Q: The target is the RNA polymerase sigma factor SigY from Eubacteriales, possibly just one domain of it.

Target sequence: MNEDQLIKEAQNGNKSALNTLILNNYPILKGYVIKLTGNLDEASDVINDTVVKICVNINKYKPTGKFSTWIIAIATNVYRDSLKKRKRFVSIEGYDEASPTLIEDEVLTKMNYEEVMHILKELPYEKRTVFILKHYYNYKYEEIATILNCPIGTVRSRLHNCIKDILKKLEGGK

Starting minibinder: MSKLFRALFKFFYLLLRGGDTDKAFKEFKKLFKKVLKDDDDDDDEEYIDIIIDEFEKFFKKKKKKQ

This is the structural model for those sequences.
């Protein structure tokens, strides 16, 4: 059963189709949220909340694009909302810089990525999110604008400013 | 992980370690030209032009400090 058929069956109340649809898209969801949060415990919470929202809102899904894009948009909103709540409770706890998941290269490449990834984690949510969506997932500007619910010009300026901010941090050893 | 992302990480790492920035930037341009050949997305072309422009500005600024 292809993805379009699974979506239609899930929208018709087929719980087995919904479970299969979620399982098939789980690696993309997990990979995105881990990169977005930089923290495995926080990622678990965001993933779980996102899965719940997928189940609750599957009847509202309209196939105007990829289903994975819709999942990524929900996860982005869940994470953004979690940041608002955490501002009230974060006064004591520092930002957790958990090690990223090994991708495909040996230890030396892992060390190189960790140093650069630390710089990316220091970026504001808005810049870090567009960088991940563009560079890890290769979304077009229009798709990123839809995911973030912002004008396409905002996507362009955030990406541009993200590069400037990374270079600034690299310049001063800061 | 895309070829663009790998090229960006390699270049950022070389800047972080204080390596030969002239050589790194030349290799980075080669990788970006190769990415453009394999990708006909106008957004990617525009984004790559922005990246190259910012790297050129960064490189000029670094030479002035020396």

How does this design sit?

A: Binder helix 1 lies against the target's V116, F131, H135 and L170. Helix 3 follows the target's H160, I163 and L167, while its acidic D44 and E46 pair with the target's K134 and R156. Structures and outcomes here are all computed, with prediction standing in for any assay.

Q: What does M1G/E46R do?

A: It is predicted to impair binding, and its placement is uncertain. Binder M1, in the opening loop, rested against target Y136, and glycine has no side chain to offer. Arginine at 46 would put a positive charge beside target R156. Either replacement could be responsible.

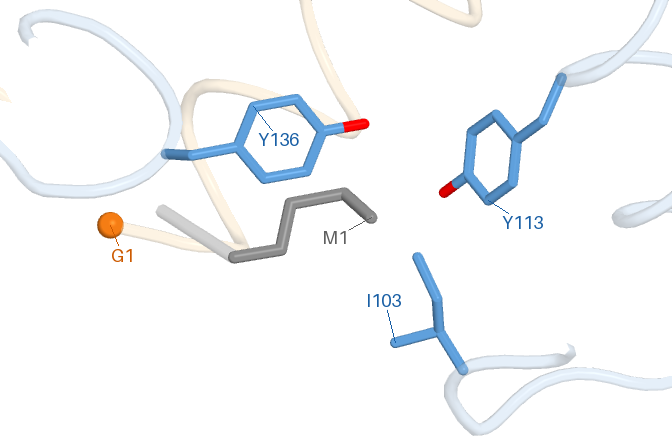
M1G overlaid on the earlier pose near target I103, Y113 and Y136, with the old side chain gray, the new orange and target residues blue. Only one of the repeated predictions is pictured each time, with dashes for its possible hydrogen bonds; only those that persist from model to model count as bonds in the text.

Q: And E54D, in helix 3?

A: Predicted binding is reduced, with no reliable pose. Binder E54 hydrogen-bonded to target H160 and lay along I163 and K164. Aspartate keeps the charge but is one carbon shorter, so reach may matter here.

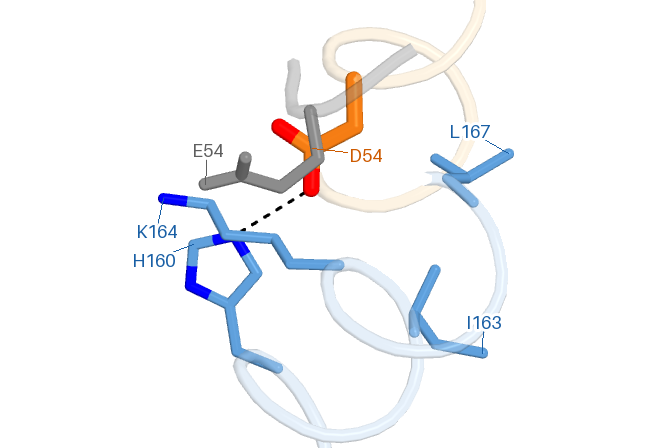
E54D with target H160, I163, K164 and L167.

Q: How does F12L/Y13Q/F58Y/K61R fare?

A: Predicted binding is essentially unchanged. In helix 1, L12 keeps the target's V116 and I166 but loses L170, while Q13 touches target N112 without the former hydrogen bond. Binder L8 leaves target H135. In helix 3, Y58 and R61 preserve the contacts with target L167 and E171, as their similar chemistry would suggest. The start remains the working design.

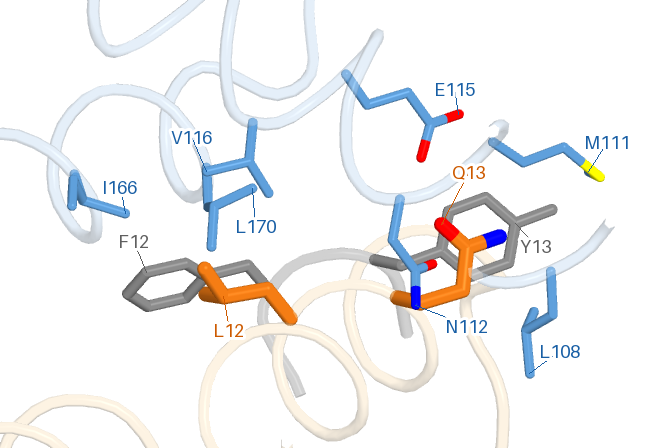
F12L and Y13Q near target N112, V116, I166 and L170.

Q: What about D43Y/Y47L/E54Q, all in helix 3?

A: This mutant scores below the working design and cannot be placed with confidence. Binder D43 hydrogen-bonded to the backbone of target Y141. Y47 fitted among the target's K134, H135, L159 and I163, donating or accepting a hydrogen bond at H135 that leucine cannot make. Q54 also drops a charge near target K164. The effects cannot be separated.

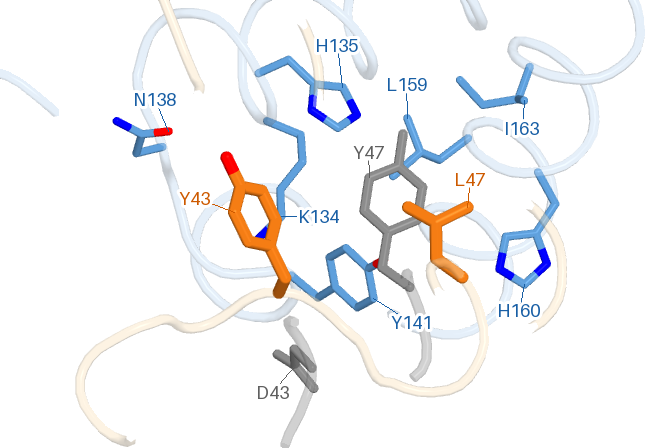
Y47L and D43Y near target K134, H135, Y141 and I163.

Q: What happens with S2R/F12Y?

A: Predicted affinity falls, and no dependable pose emerges. Binder S2 hydrogen-bonded to the backbone of target H135, where arginine may be too bulky. Y12 would bring a hydroxyl into the nonpolar patch of target V116, I166 and L170.

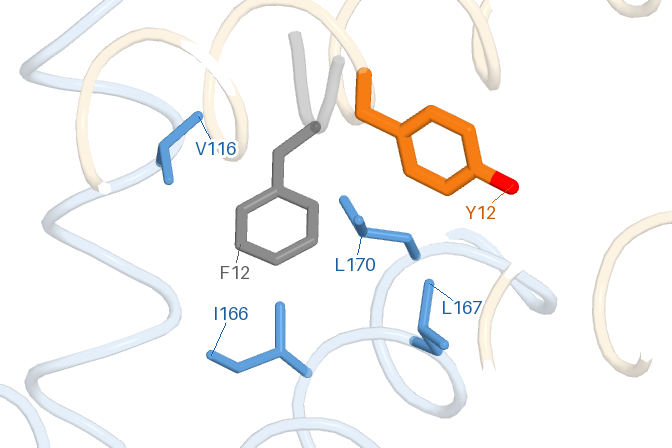
F12Y overlaid on the earlier pose near target V116, I166 and L170.

Q: And Y13N/L16V/E46D/I51Y?

A: These are predicted to be tolerated, leaving the working design as it is. The smaller N13 only grazes target N112 and V116, and V16 keeps E115 but loses L170. D46 retains the salt bridge to target R156 and adds a hydrogen bond to Y141. Y51 still meets target I163 and hydrogen-bonds to H135, while binder Y47 loses its own bond there. Gains and losses may cancel.

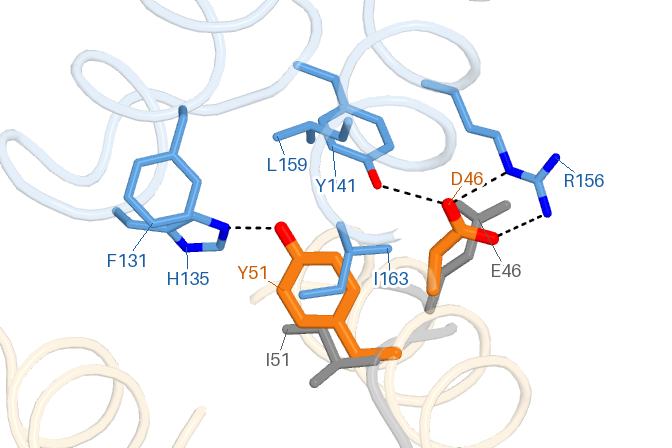
I51Y and E46D near target H135, Y141, R156 and I163.

Q: What comes of L8Q/E54Q?

A: The pair is predicted to be damaging, and the pose is unresolved. Binder L8, in helix 1, leaned against target H135, and glutamine makes that contact polar. Q54 has glutamate's length without its charge. Position 54 may need both, though L8Q could explain this result.

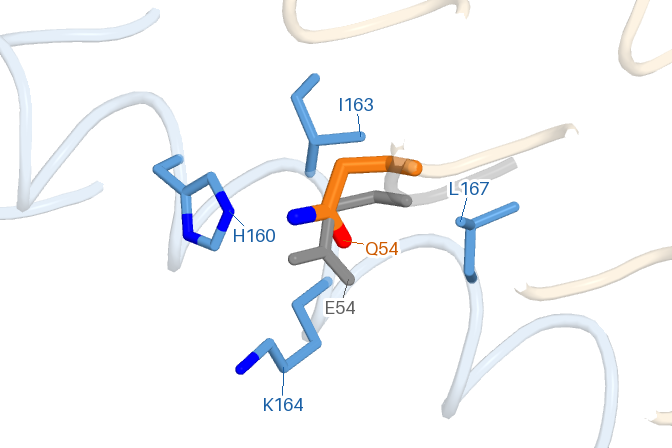
E54Q with target H160, I163, K164 and L167.

Q: How does S2T/D44T compare?

A: It scores level with the working design and is not kept. Threonine's hydroxyl lets position 2 stay bonded to the backbone of target H135. T44 trades its salt bridge for hydrogen bonds to target K134 and N138. Binder D41 now pairs with K134, perhaps compensating, and D39 bonds to N138.

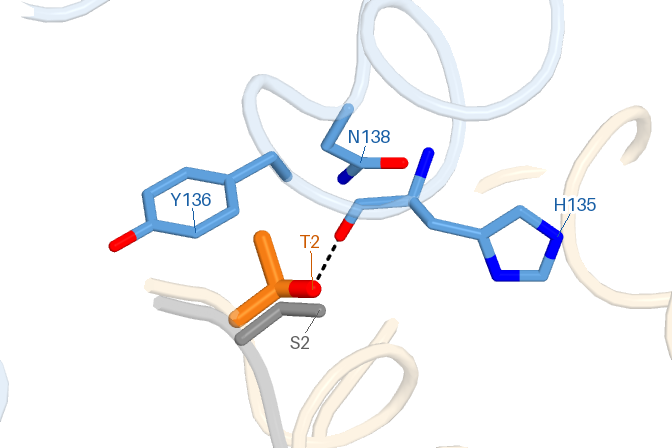
S2T near target H135, Y136 and N138.

Q: What does F9M/Y47D do?

A: Predicted binding is reduced, with no trustworthy placement. Binder F9, in helix 1, covered target Y113 and V116, and methionine is still nonpolar. Y47D is the more drastic change, putting a short, charged group beside target L159 and I163. That makes it the likelier cause, though it is not isolated.

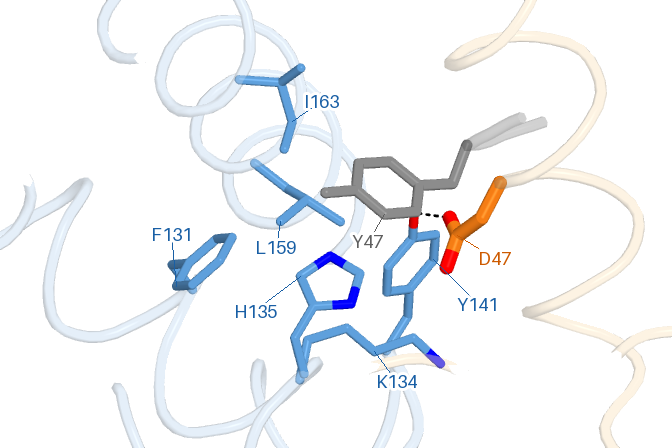
Y47D near target K134, H135, L159 and I163.

Q: And L4Y/F9Y/F12E/L15R, along helix 1?

A: The set is predicted to impair binding and leaves the pose in doubt. Binder L4 touched target H135, F9 met Y113 and V116, and both F12 and L15 met L170. The tyrosines add hydroxyls, while E12 and R15 put charges on a nonpolar surface, where shedding water is probably costly.

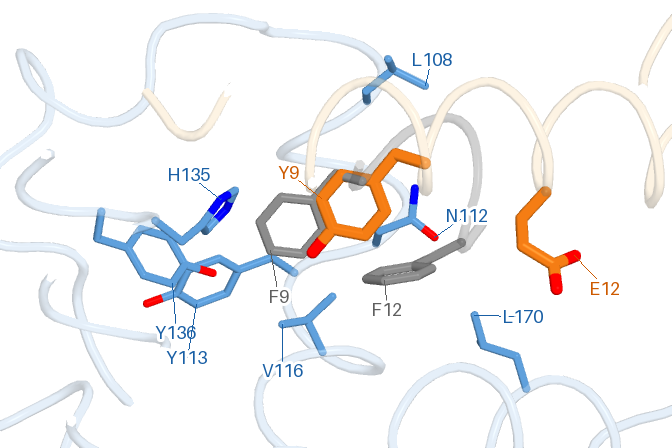
F9Y and F12E near target Y113, V116 and L170.

Q: What about K61L, late in helix 3?

A: Predicted affinity holds steady, and the replacement is not kept. The salt bridge to target E171 disappears, and leucine finds no lasting partner. Binder L8 also loses target H135, and Y13 its hydrogen bond to N112. The E171 bridge seems dispensable, perhaps because water competes well at the interface's edge.

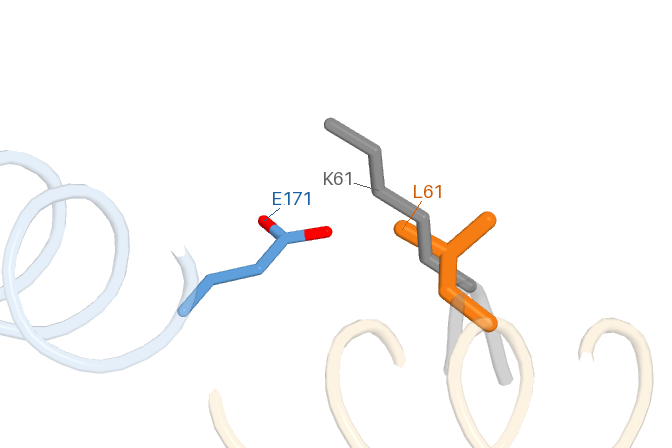
K61L beside target E171.

Q: How does I50F, in the same helix, fare?

A: Predicted affinity rises, and this becomes the working design. Isoleucine touched only target H160, whereas the ring also reaches I163 and K164. Binder E46 gains hydrogen bonds to target Y141 and H160, while Y13, D43 and E54 lose theirs to N112, Y141 and H160 respectively. Broader nonpolar coverage plausibly outweighs those losses.

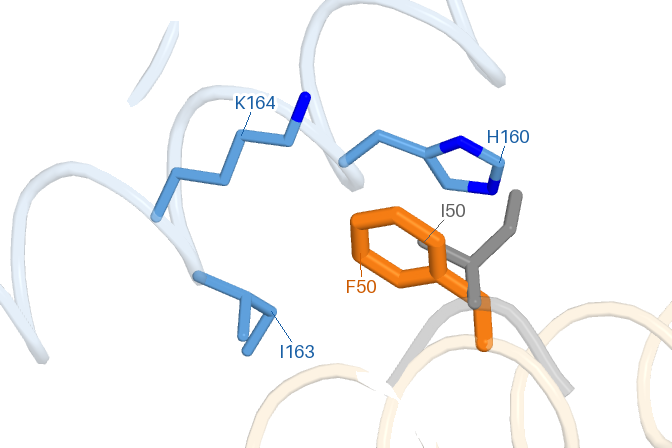
I50F with target H160, I163 and K164.

Q: What happens with S2T/F55L/F58Y/K61R?

A: Predicted binding is about the same, so none is carried forward. This time T2 loses the hold that serine had on target H135 and N138, and binder L4 leaves H135. L55 still meets target L167, suggesting that a ring is optional there. Y58 keeps E171 but not L167, and R61 preserves the salt bridge to E171.

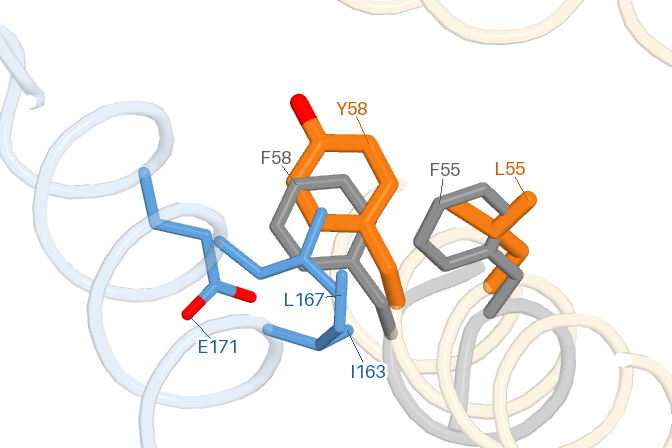
F58Y and F55L near target I163, L167 and E171.

Q: And M1T/E46L/F50V/F55H?

A: This mutant scores far below the working design, with no credible pose. Binder M1 touched target L102 and Y136, and threonine is shorter. L46 cannot reproduce glutamate's bonds to target Y141, R156 and H160. V50 gives up the ring over H160, I163 and K164, and H55 sets a polar group against L167. Several losses probably add up.

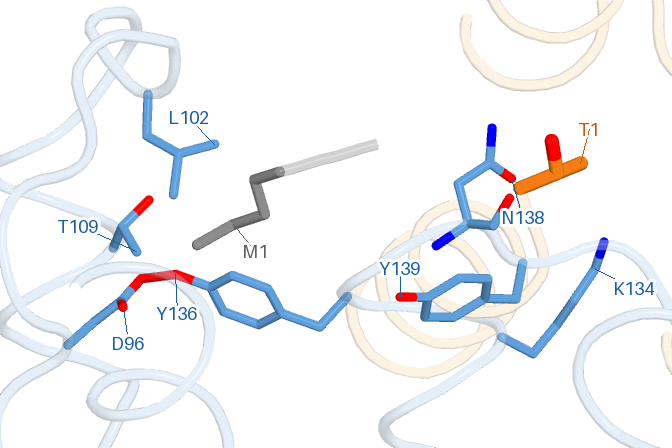
M1T overlaid on the earlier pose near target L102 and Y136.

Q: What comes of F9M/Y13S/R17K/D43N?

A: Together they are predicted to improve binding, and all enter the working design. M9 keeps target V116 but loses N112 and Y113. S13 gives up target L108 and hydrogen-bonds to N112, which K17 brushes where arginine had no stable contact. N43 stays against target Y141 and swaps a salt bridge to R156 for a hydrogen bond. Binder L8 and L15 lose their contacts, so the contacts do not readily explain the gain. Still, M9 can fit, which strengthens the suspicion of Y47D earlier.

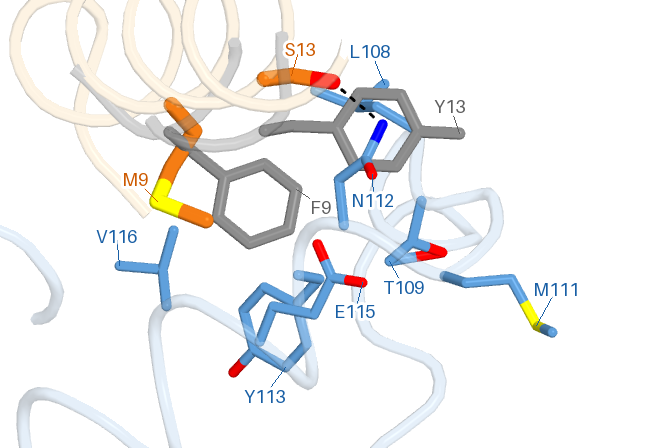
F9M and Y13S near target L108, N112, Y113 and V116.

Q: How does F5G/K61R compare?

A: The pair is predicted to be advantageous and is carried forward. Binder F5, in helix 1, covered target F131, H135 and Y136, whereas glycine only skims H135. However, M9 now reaches target F131, L8 regains H135 and L15 regains L170. R61 meets target E171 as lysine did. Removing the ring may let helix 1 settle differently, although neither replacement is tested alone.

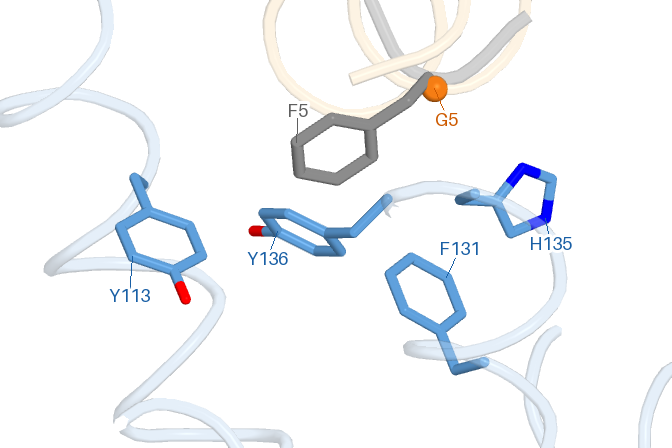
F5G near target F131, H135 and Y136.

Q: What does K10D/F12L/F58Y do?

A: Predicted binding is improved, and the working design takes these replacements. In helix 1, K10 had no consistent partner, but D10 touches target Y113 and hydrogen-bonds to it. L12 keeps target I166 and exchanges L167 and L170 for V116, while Y58 adds L170 to its contacts with L167 and E171. Binder M1 gains Y113, L16 gains V116, and D40 pairs with target K140. F12L and F58Y appeared earlier in a neutral mutant, so D10 or the changed surroundings may make the difference.

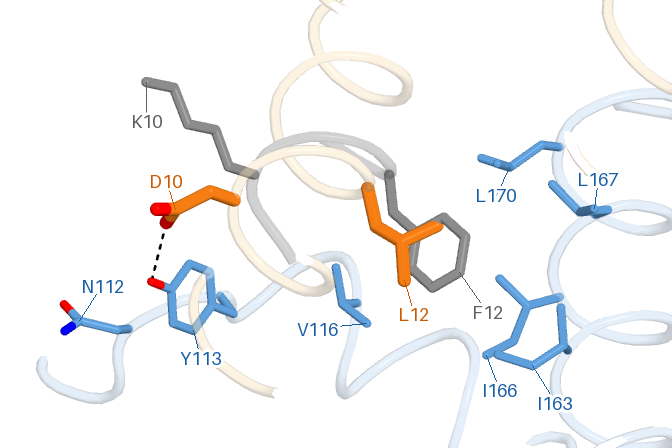
F12L and K10D near target Y113, V116, I166 and L170.

Q: Which design is best overall?

A: That last mutant, which carries F5G/F9M/K10D/F12L/Y13S/R17K/D43N/I50F/F58Y/K61R. It scores far above the start, and its interface is predicted with confidence.

Final sequence: MSKLGRALMDFLSLLLKGGDTDKAFKEFKKLFKKVLKDDDDDNDEEYIDFIIDEFEKYFKRKKKKQ

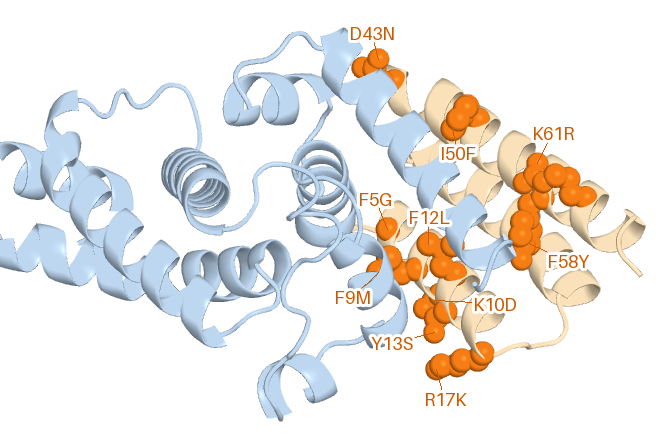
The final complex, with the target pale blue, the binder pale orange and side chains that differ from the start as orange spheres.

Q: What does this target want from a binder?

A: The predictions favor broad nonpolar coverage from both helices. In helix 3, that means phenylalanine at 50 over target H160, I163 and K164, the only gain traced to a single replacement. Y47 lies between target H135 and I163, with hydrophobic residues at 51, 55 and 58 continuing toward L167. In helix 1, M9 and leucines at 8, 12, 15 and 16 cover the target's V116, F131, H135, I166 and L170, and position 5 needs no ring in that setting.

Around this core, the predictions favor glutamate at 54, an acid at 46, and acids near target K134 and K140. Methionine at 1 meets target Y136, a small hydroxyl at 2 suits the H135 backbone, and aspartate at 10 suits Y113. Position 13 accepts several polar residues, and the charge at 61 appears optional.

The clearest thing to avoid is shortening E54. With less certainty, because the replacements came in groups, the predictions also disfavor losing Y47, shrinking M1 or F50, removing the acid at 46, and putting polar or charged side chains at 8, 12, 15 or 55.